User: A mostly helical site on the DUF2019 domain-containing protein from Eubacteriales mixes hydrophobic side chains with charged and polar ones. A nanobody must cover the greasy surface without burying polar groups unpaired.

Target: MEQVQRLIEEFITACMRLQESEEAGDYKTTNLQYDKLKKIRANLRTIGKHAFEEIIPLISNENIYVRYNAAFSIIPIEPEKARNTLNEIANSRGIIAFTSKMTLQEWDNGNLKFD

Starting nanobody: EVQLVESGGGQVETGGSLRLSCQASGSYGEVYNRAWFRQRPGKEREFVATIARDEDSGTYGSSVKGRFTISRDNAKSTVYLQMNSLKPEDTAVYYCYAMNPSLFSWGQGTQVTVSS

Computed backbone of the complex, before any changes:
């Protein structure tokens, strides 16, 4: 319980730092935050399905990077919600809109892998 | 993790050409979807071109279509951006971006300067 909430808070923090670093052109920090999000997803999966499902509410977060990473993470468990969120982000502006568009293309092509 | 190394930047006169390279290295031998972005002085980073890992042709931003060509050499895990008919407006840092479902990575960028 406390561990899961800590991981969800770390997820949100990593997404916010991802946004800051990507907008600043800090590619090393950006790459690090993507790696951190992968580890957080893995840790939530290890705890169990209930822990991983705590990502789902984050698709409604006010921060677009939190919404993107949450939607990406939940594709295997809530595909309709994930697709709707990714489409909304893809219709926005910036690098994250491109990333969302490419995620949708890879999903439609059957190329996404989920850890 | 995958590491991306851009090269081929430099200074060139208006109307000239440059060829950028983006080589993927690290613990993965896999070829990823690649994209080029650029950041012009005082501007936000913008999309330039993309090529899927299994395709020979790319998609381009409107400002570079017809002048730039993206291509791939899977044996070298390398993606190229051939830039022809360069204009001063193409002056920017060019970034390589790699994507697959569980991995997202940027290179450090390579400077392209187009003089009048």

Reply: Every structure and binding outcome here is a computational prediction, not a measurement. Numbering is sequential along each chain, not by an antibody scheme. Each candidate is built on and compared with the working design, the best so far.

User: Hypothetically, would Tyr32Phe make binding worse or better?

Reply: Neither, by prediction, so the starting design stays. This CDR1 residue makes no lasting target contact with or without its hydroxyl.

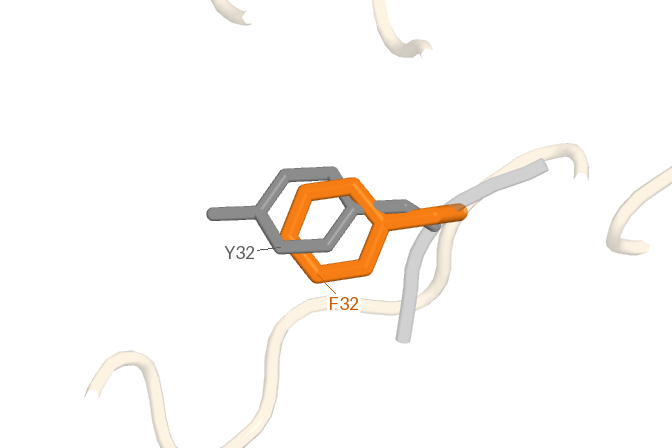
Tyr32Phe, with no target residue near enough to draw; close-ups show old side chains gray, new ones orange and target residues blue. These views use one predicted model apiece and draw its polar contacts as dashes; only those that persist from model to model count as bonds in the text.

User: What is the expected outcome of Ser102Gly + Phe104Ala?

Reply: Likely greatly improved, and this becomes the working design. In CDR3, Phe104 rests against target Tyr34, Phe72 and Thr99, whereas Ala104 makes a backbone hydrogen bond to target Asn31. Position 102 only grazes the target either way.

The binder shifts: its Tyr97 trades a hydrogen bond to target Thr99 for one to Glu22 and packs against Ile95, while its Met99 reaches target Phe98. A less bulky loop may allow better seating, but neither substitution can be credited alone.

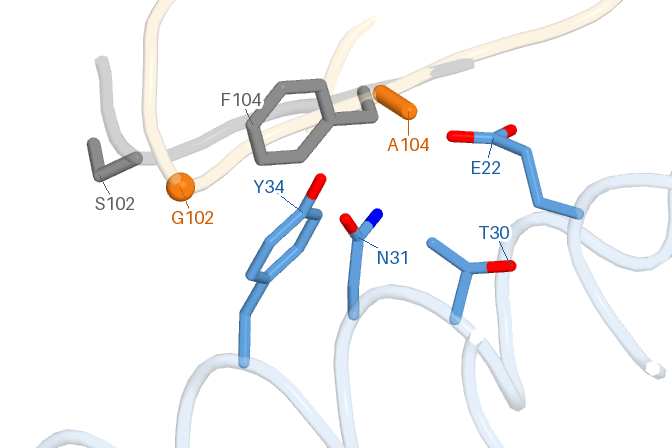
Ser102Gly + Phe104Ala near target Glu22, Asn31 and Tyr34, with the old binder overlaid on the new pose.

User: Is Pro101Leu worth synthesizing for tighter binding?

Reply: No, it is predicted to bind far worse. Pro101 in CDR3 nestles against target Phe72, Thr103, Glu106 and Leu112; leucine meets only Leu112 and Lys113, and the binder moves. Proline's compact ring may both fit this spot and shape the loop.

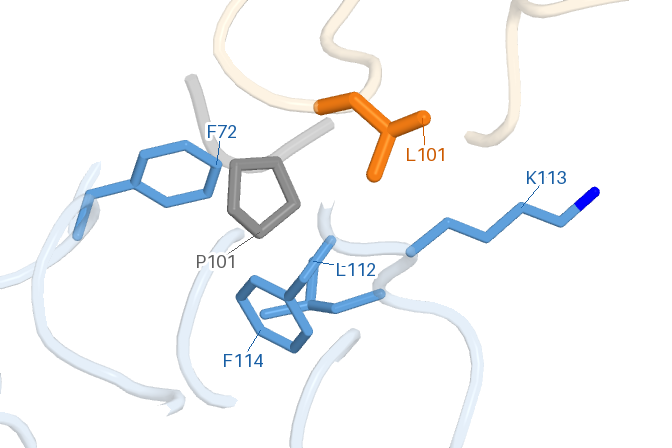
Pro101Leu near target Phe72, Leu112 and Lys113, with the old binder overlaid on the new pose.

User: Would Met99Leu make binding worse or better?

Reply: Far worse, as modelled. Met99 in CDR3 spans target Phe98, Thr99 and Met102, while leucine keeps only Met102 in a shifted pose. Both are hydrophobic, so methionine's reach and flexibility probably matter.

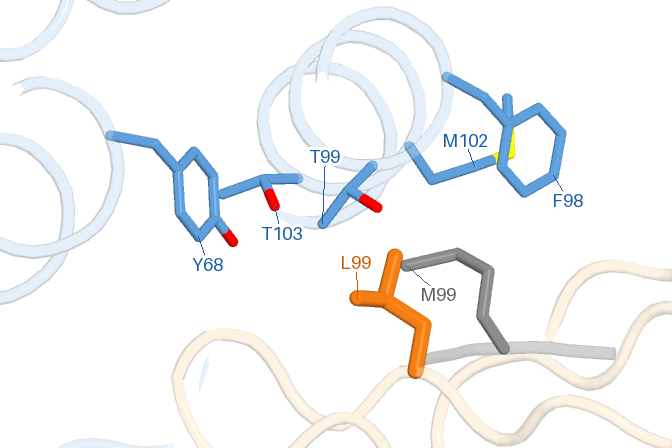
Met99Leu beside target Phe98, Thr99 and Met102.

User: What is expected of Tyr32Phe on the current working design?

Reply: Likely improved, and it joins Ser102Gly + Phe104Ala in the working design. Neither ring steadily touches the target, so the contacts do not explain the gain. A substitution that is neutral in one background can score differently in another.

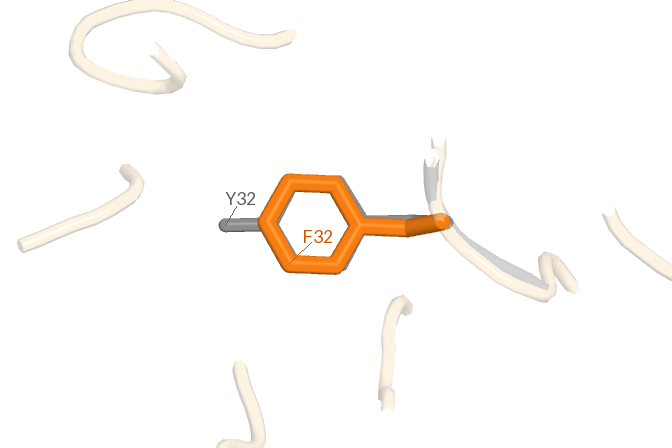
Tyr32Phe, with no target residue within drawing range.

User: With Phe32 in place, is Met99Leu worth making?

Reply: No, predicted binding is again far worse. Leucine still gives up target Phe98 and Thr99, retaining Met102 as the binder shifts. The new background does not appear to relieve the poor fit.

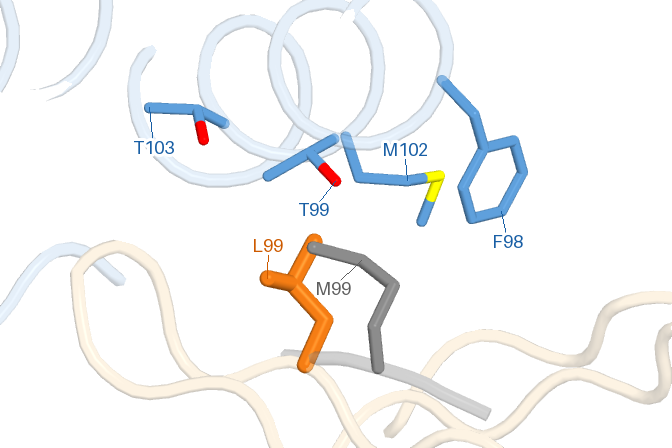
Met99Leu near target Phe98, Thr99, Met102 and Thr103.

User: Would Asn100Lys + Leu103Arg weaken or strengthen binding?

Reply: Weaken it greatly, by prediction. In CDR3, Leu103 skims target Asn31 and Tyr34, while arginine packs against Asn31 and forms a salt bridge with Asp35. Lys100 loses asparagine's faint touch on target Glu106, and binder Arg53 and Asp54 lose contact with target Asn111. The salt bridge apparently cannot compensate, though either substitution could be responsible.

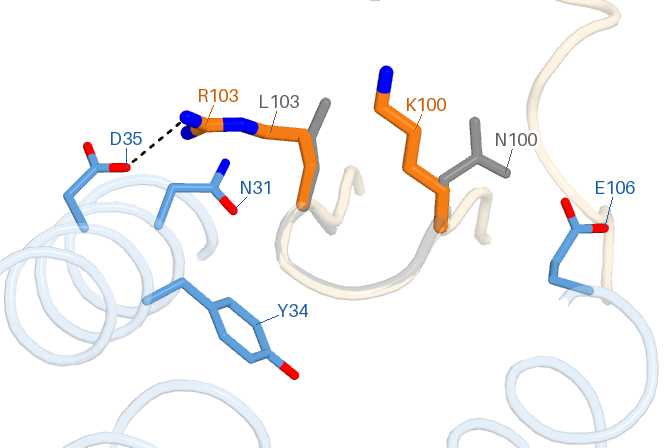
Asn100Lys + Leu103Arg with target Asn31, Tyr34, Asp35 and Glu106.

User: Report the expected outcome of Tyr97Phe.

Reply: Likely severely impaired. Tyr97 in CDR3 hydrogen-bonds to target Glu22 and lies against Glu22, Ile95 and Phe98. Phenylalanine retains only Phe98. Since just the hydroxyl is removed, its bond to the carboxylate probably helps position the ring.

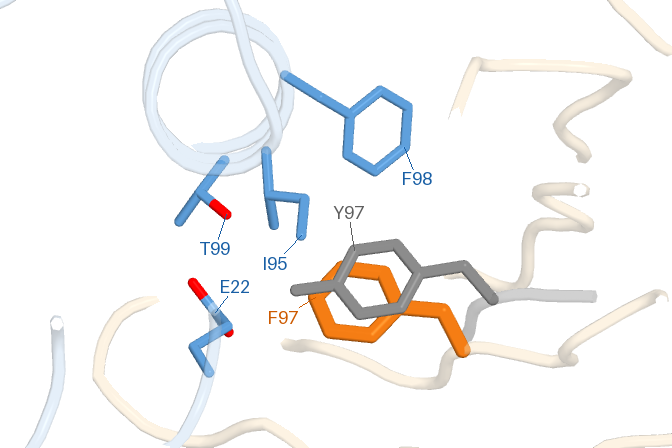
Tyr97Phe among target Glu22, Ile95, Phe98 and Thr99.

User: Is Gly58Thr worth synthesizing?

Reply: Probably not; computed binding looks unchanged, so it is not kept. Neither residue at this CDR2 position holds a target contact, which may explain the tolerance.

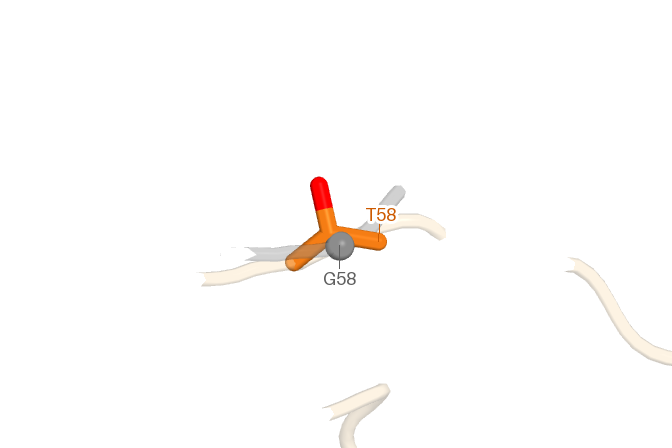
Gly58Thr, with no target residue close enough to show.

User: Hypothetically, would Met99Asp help or hurt?

Reply: It is predicted to hurt badly. Methionine's packing on target Phe98, Thr99 and Met102 dwindles to glancing contact with the last two. A short, charged side chain seems ill suited to this largely nonpolar patch, where shedding its water would be costly.

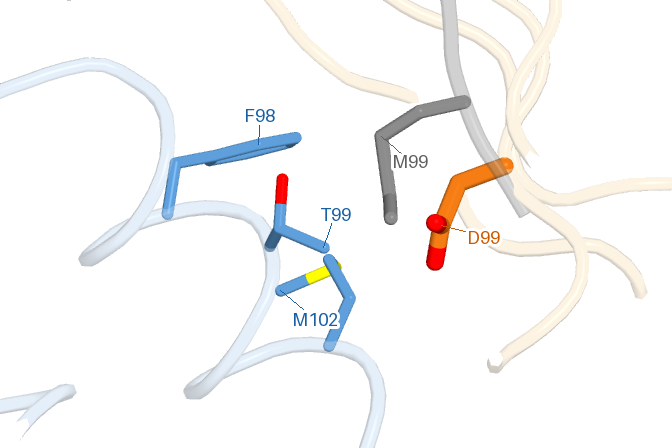
Met99Asp facing target Phe98, Thr99 and Met102.

User: How is Asp54Asn + Met99Phe expected to compare?

Reply: Likely much worse. In CDR2, Asn54 removes a negative charge near target Glu106, but also loses aspartate's hydrogen bonds to target Asn109 and Asn111. Phe99 keeps target Thr99 and Met102 and swaps Phe98 for Thr103 as the pose changes. The effects cannot be separated, although losing Phe98 echoes the other Met99 substitutions.

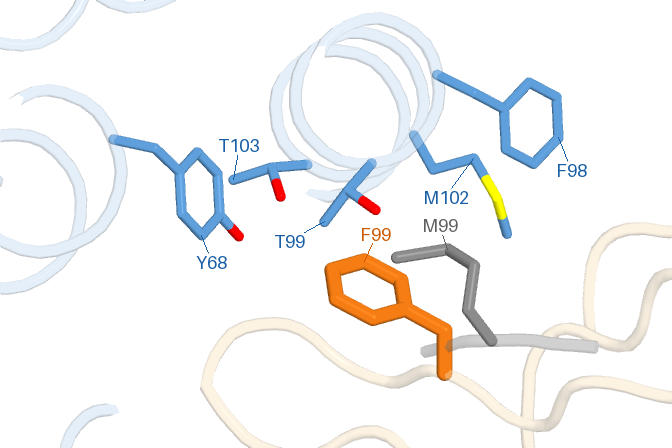
Met99Phe near target Phe98, Thr99, Met102 and Thr103.

User: Is Arg53Gly worth making for tighter binding?

Reply: No, modelled binding is far worse. Arg53 in CDR2 lies against target Glu106 and Asn111 and forms a salt bridge with Glu106. Glycine loses all of this, and the binder repositions. The positive charge may also offset the repulsion between binder Asp54 and that glutamate.

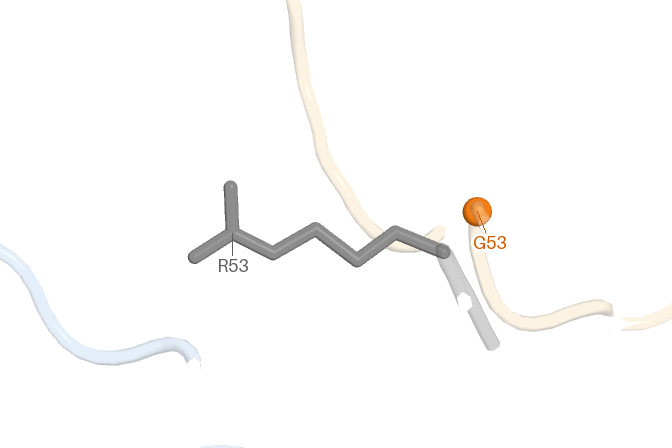
Arg53Gly, with the old binder overlaid on the new pose and no target residue near enough to draw.

User: Would Thr50Val + Ser105Gly make binding worse or better?

Reply: Far worse, in the prediction. Val50 in CDR2 keeps threonine's contact with target Phe98 and adds Met102, while position 105 in CDR3 goes from brushing target Tyr27 to brushing Asn31. Binder Glu1 leaves target Tyr27, and binder Asp54 loses its bond to target Asn109. The local contacts do not explain so large a drop.

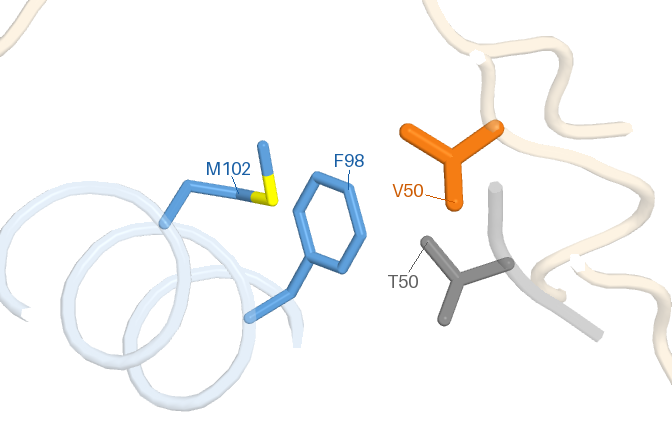
Thr50Val beside target Phe98 and Met102.

User: Report the expected outcome of Thr50Val + Ala104Pro.

Reply: Likely impaired. Position 50 stays against target Phe98. Pro104 meets target Tyr34 but loses alanine's backbone hydrogen bond to Asn31, and the pose shifts. Proline's rigid backbone and missing amide hydrogen could account for that, but the valine may contribute.

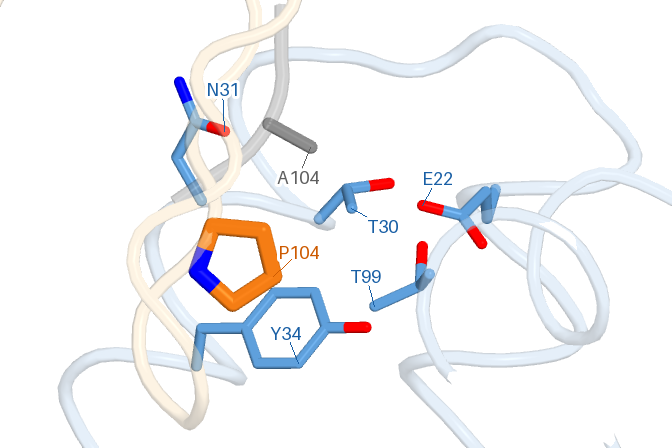
Ala104Pro near target Thr30, Asn31 and Tyr34.

User: Is Gly102Ala + Ser105Leu a candidate worth synthesizing?

Reply: No, it is expected to bind far worse. Both positions touch the target only lightly: 102 moves from target Asn31 and Tyr34 toward Arg41, Phe72, Lys113 and Asp115, and 105 from target Tyr27 to Asn31. Ala102 has much the same neighbours as the original serine, hinting that glycine permits the favored loop placement, though this pair does not isolate it.

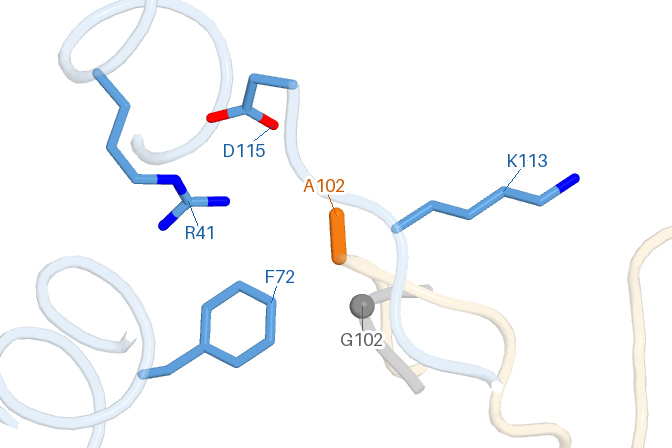
Gly102Ala near target Arg41, Phe72, Lys113 and Asp115, with the old binder overlaid on the new pose.

User: Would Asn100Tyr weaken or strengthen binding?

Reply: Weaken it sharply, as computed. Asn100 merely grazes target Glu106, whereas tyrosine hydrogen-bonds to the backbone of target Asn111 and Lys113 and leans on Lys113. Meanwhile binder Glu1 loses target Tyr27, and binder Asp54 its bond to target Asn109. The new contacts may come at the expense of the wider fit.

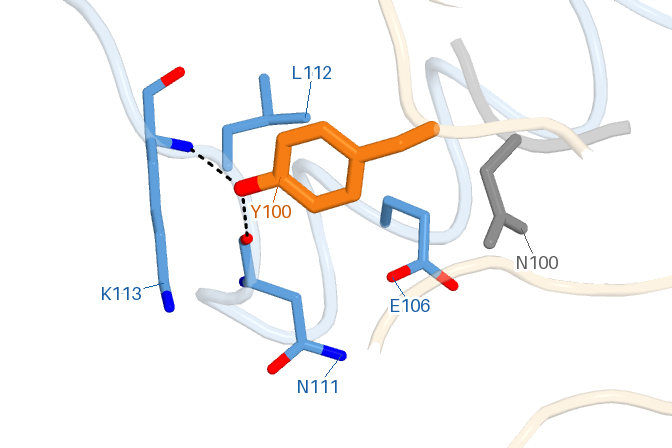
Asn100Tyr with target Glu106, Asn111, Leu112 and Lys113.

User: What is the expected outcome of Asn33Tyr?

Reply: Likely strongly impaired. Asn33 in CDR1 touches target Met102 and hydrogen-bonds to Glu106. Tyrosine keeps both, packs against Glu106 and adds a bond to target Gln105. However, binder Arg53 loses its salt bridge to Glu106, suggesting that the larger ring displaces a more valuable partner.

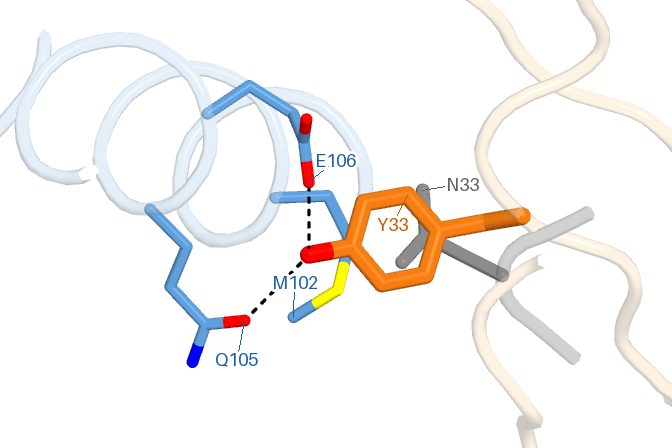
Asn33Tyr beside target Met102, Gln105 and Glu106.

User: Is Tyr97Glu + Pro101Arg worth making?

Reply: No, predicted binding is far worse. Glu97 loses tyrosine's hold on target Glu22, Ile95 and Phe98, and Arg101 exchanges proline's snug seat for target Lys113 alone in an altered pose. Repulsion from Glu22 and lost nonpolar packing are both plausible causes.

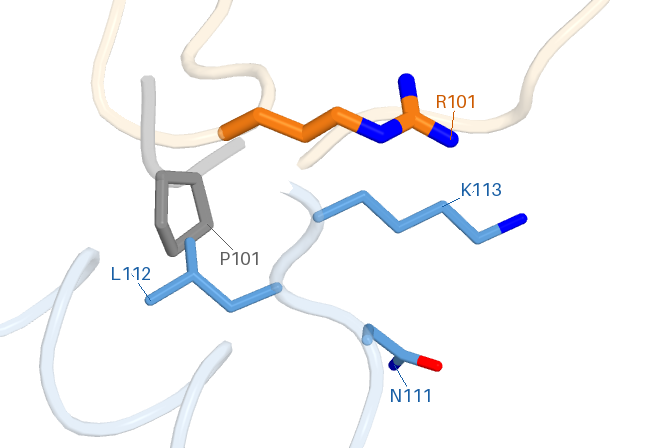
Pro101Arg near target Asn111, Leu112 and Lys113, with the old binder overlaid on the new pose.

User: Hypothetically, would Asn100Ile bind worse or better?

Reply: Far worse, by prediction. Isoleucine loses the light touch on target Glu106, and binder Asn33 no longer packs against target Met102. Every candidate replacing Asn100 fares poorly despite how little the asparagine contacts, so it may support the shape of CDR3.

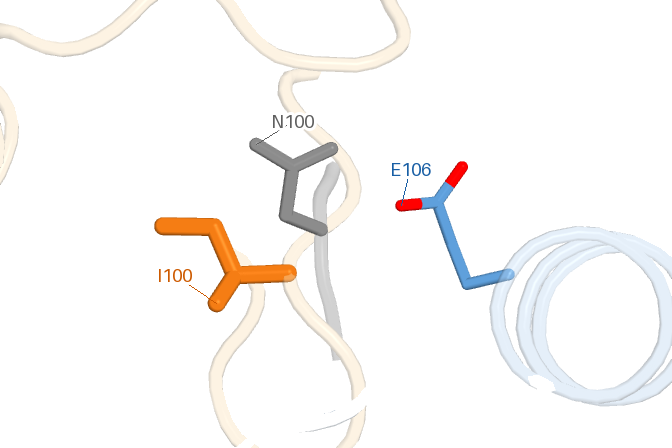
Asn100Ile near target Glu106.

User: Which design is best overall?

Reply: Tyr32Phe + Ser102Gly + Phe104Ala, which has a confidently modelled interface and is predicted to bind far better than the start.

Final nanobody: EVQLVESGGGQVETGGSLRLSCQASGSYGEVFNRAWFRQRPGKEREFVATIARDEDSGTYGSSVKGRFTISRDNAKSTVYLQMNSLKPEDTAVYYCYAMNPGLASWGQGTQVTVSS

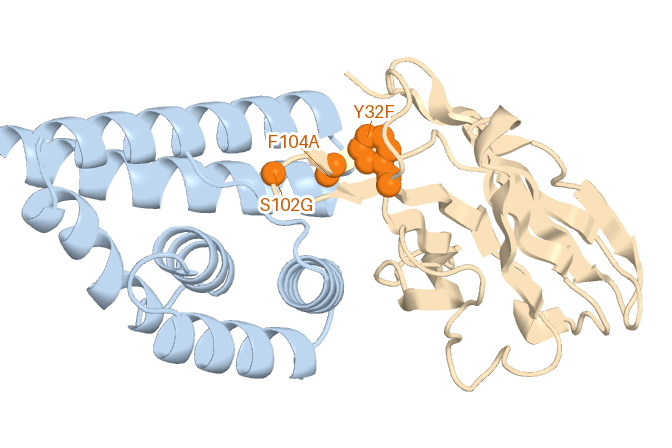
The final complex, with the target pale blue, the binder pale orange and side chains differing from the start as orange spheres.

User: What does this target want from a binder?

Reply: The predictions favor a closely fitted cover over target Ile95, Phe98 and Met102. Binder Ala35, Phe37, Phe47 and Thr50 gather around Phe98, alongside flexible Met99 and Tyr97, whose hydroxyl reaches target Glu22. Binder Trp106 also bonds to Glu22, and compact Pro101 sits against target Phe72 and Leu112.

At the polar edge, they favor small Asn33 and positive Arg53 on the binder facing target Glu106, with binder Asp54 bonding to target Asn109 and Asn111. They also prefer the binder's small Gly102 and Ala104 as a pair, Phe32 in that background, and Asn100 left alone.

They disfavor branching or charge at binder position 99, removing the Tyr97 hydroxyl, replacing Pro101 or stripping Arg53, and enlarging residues 33 or 100, even when that adds local contacts.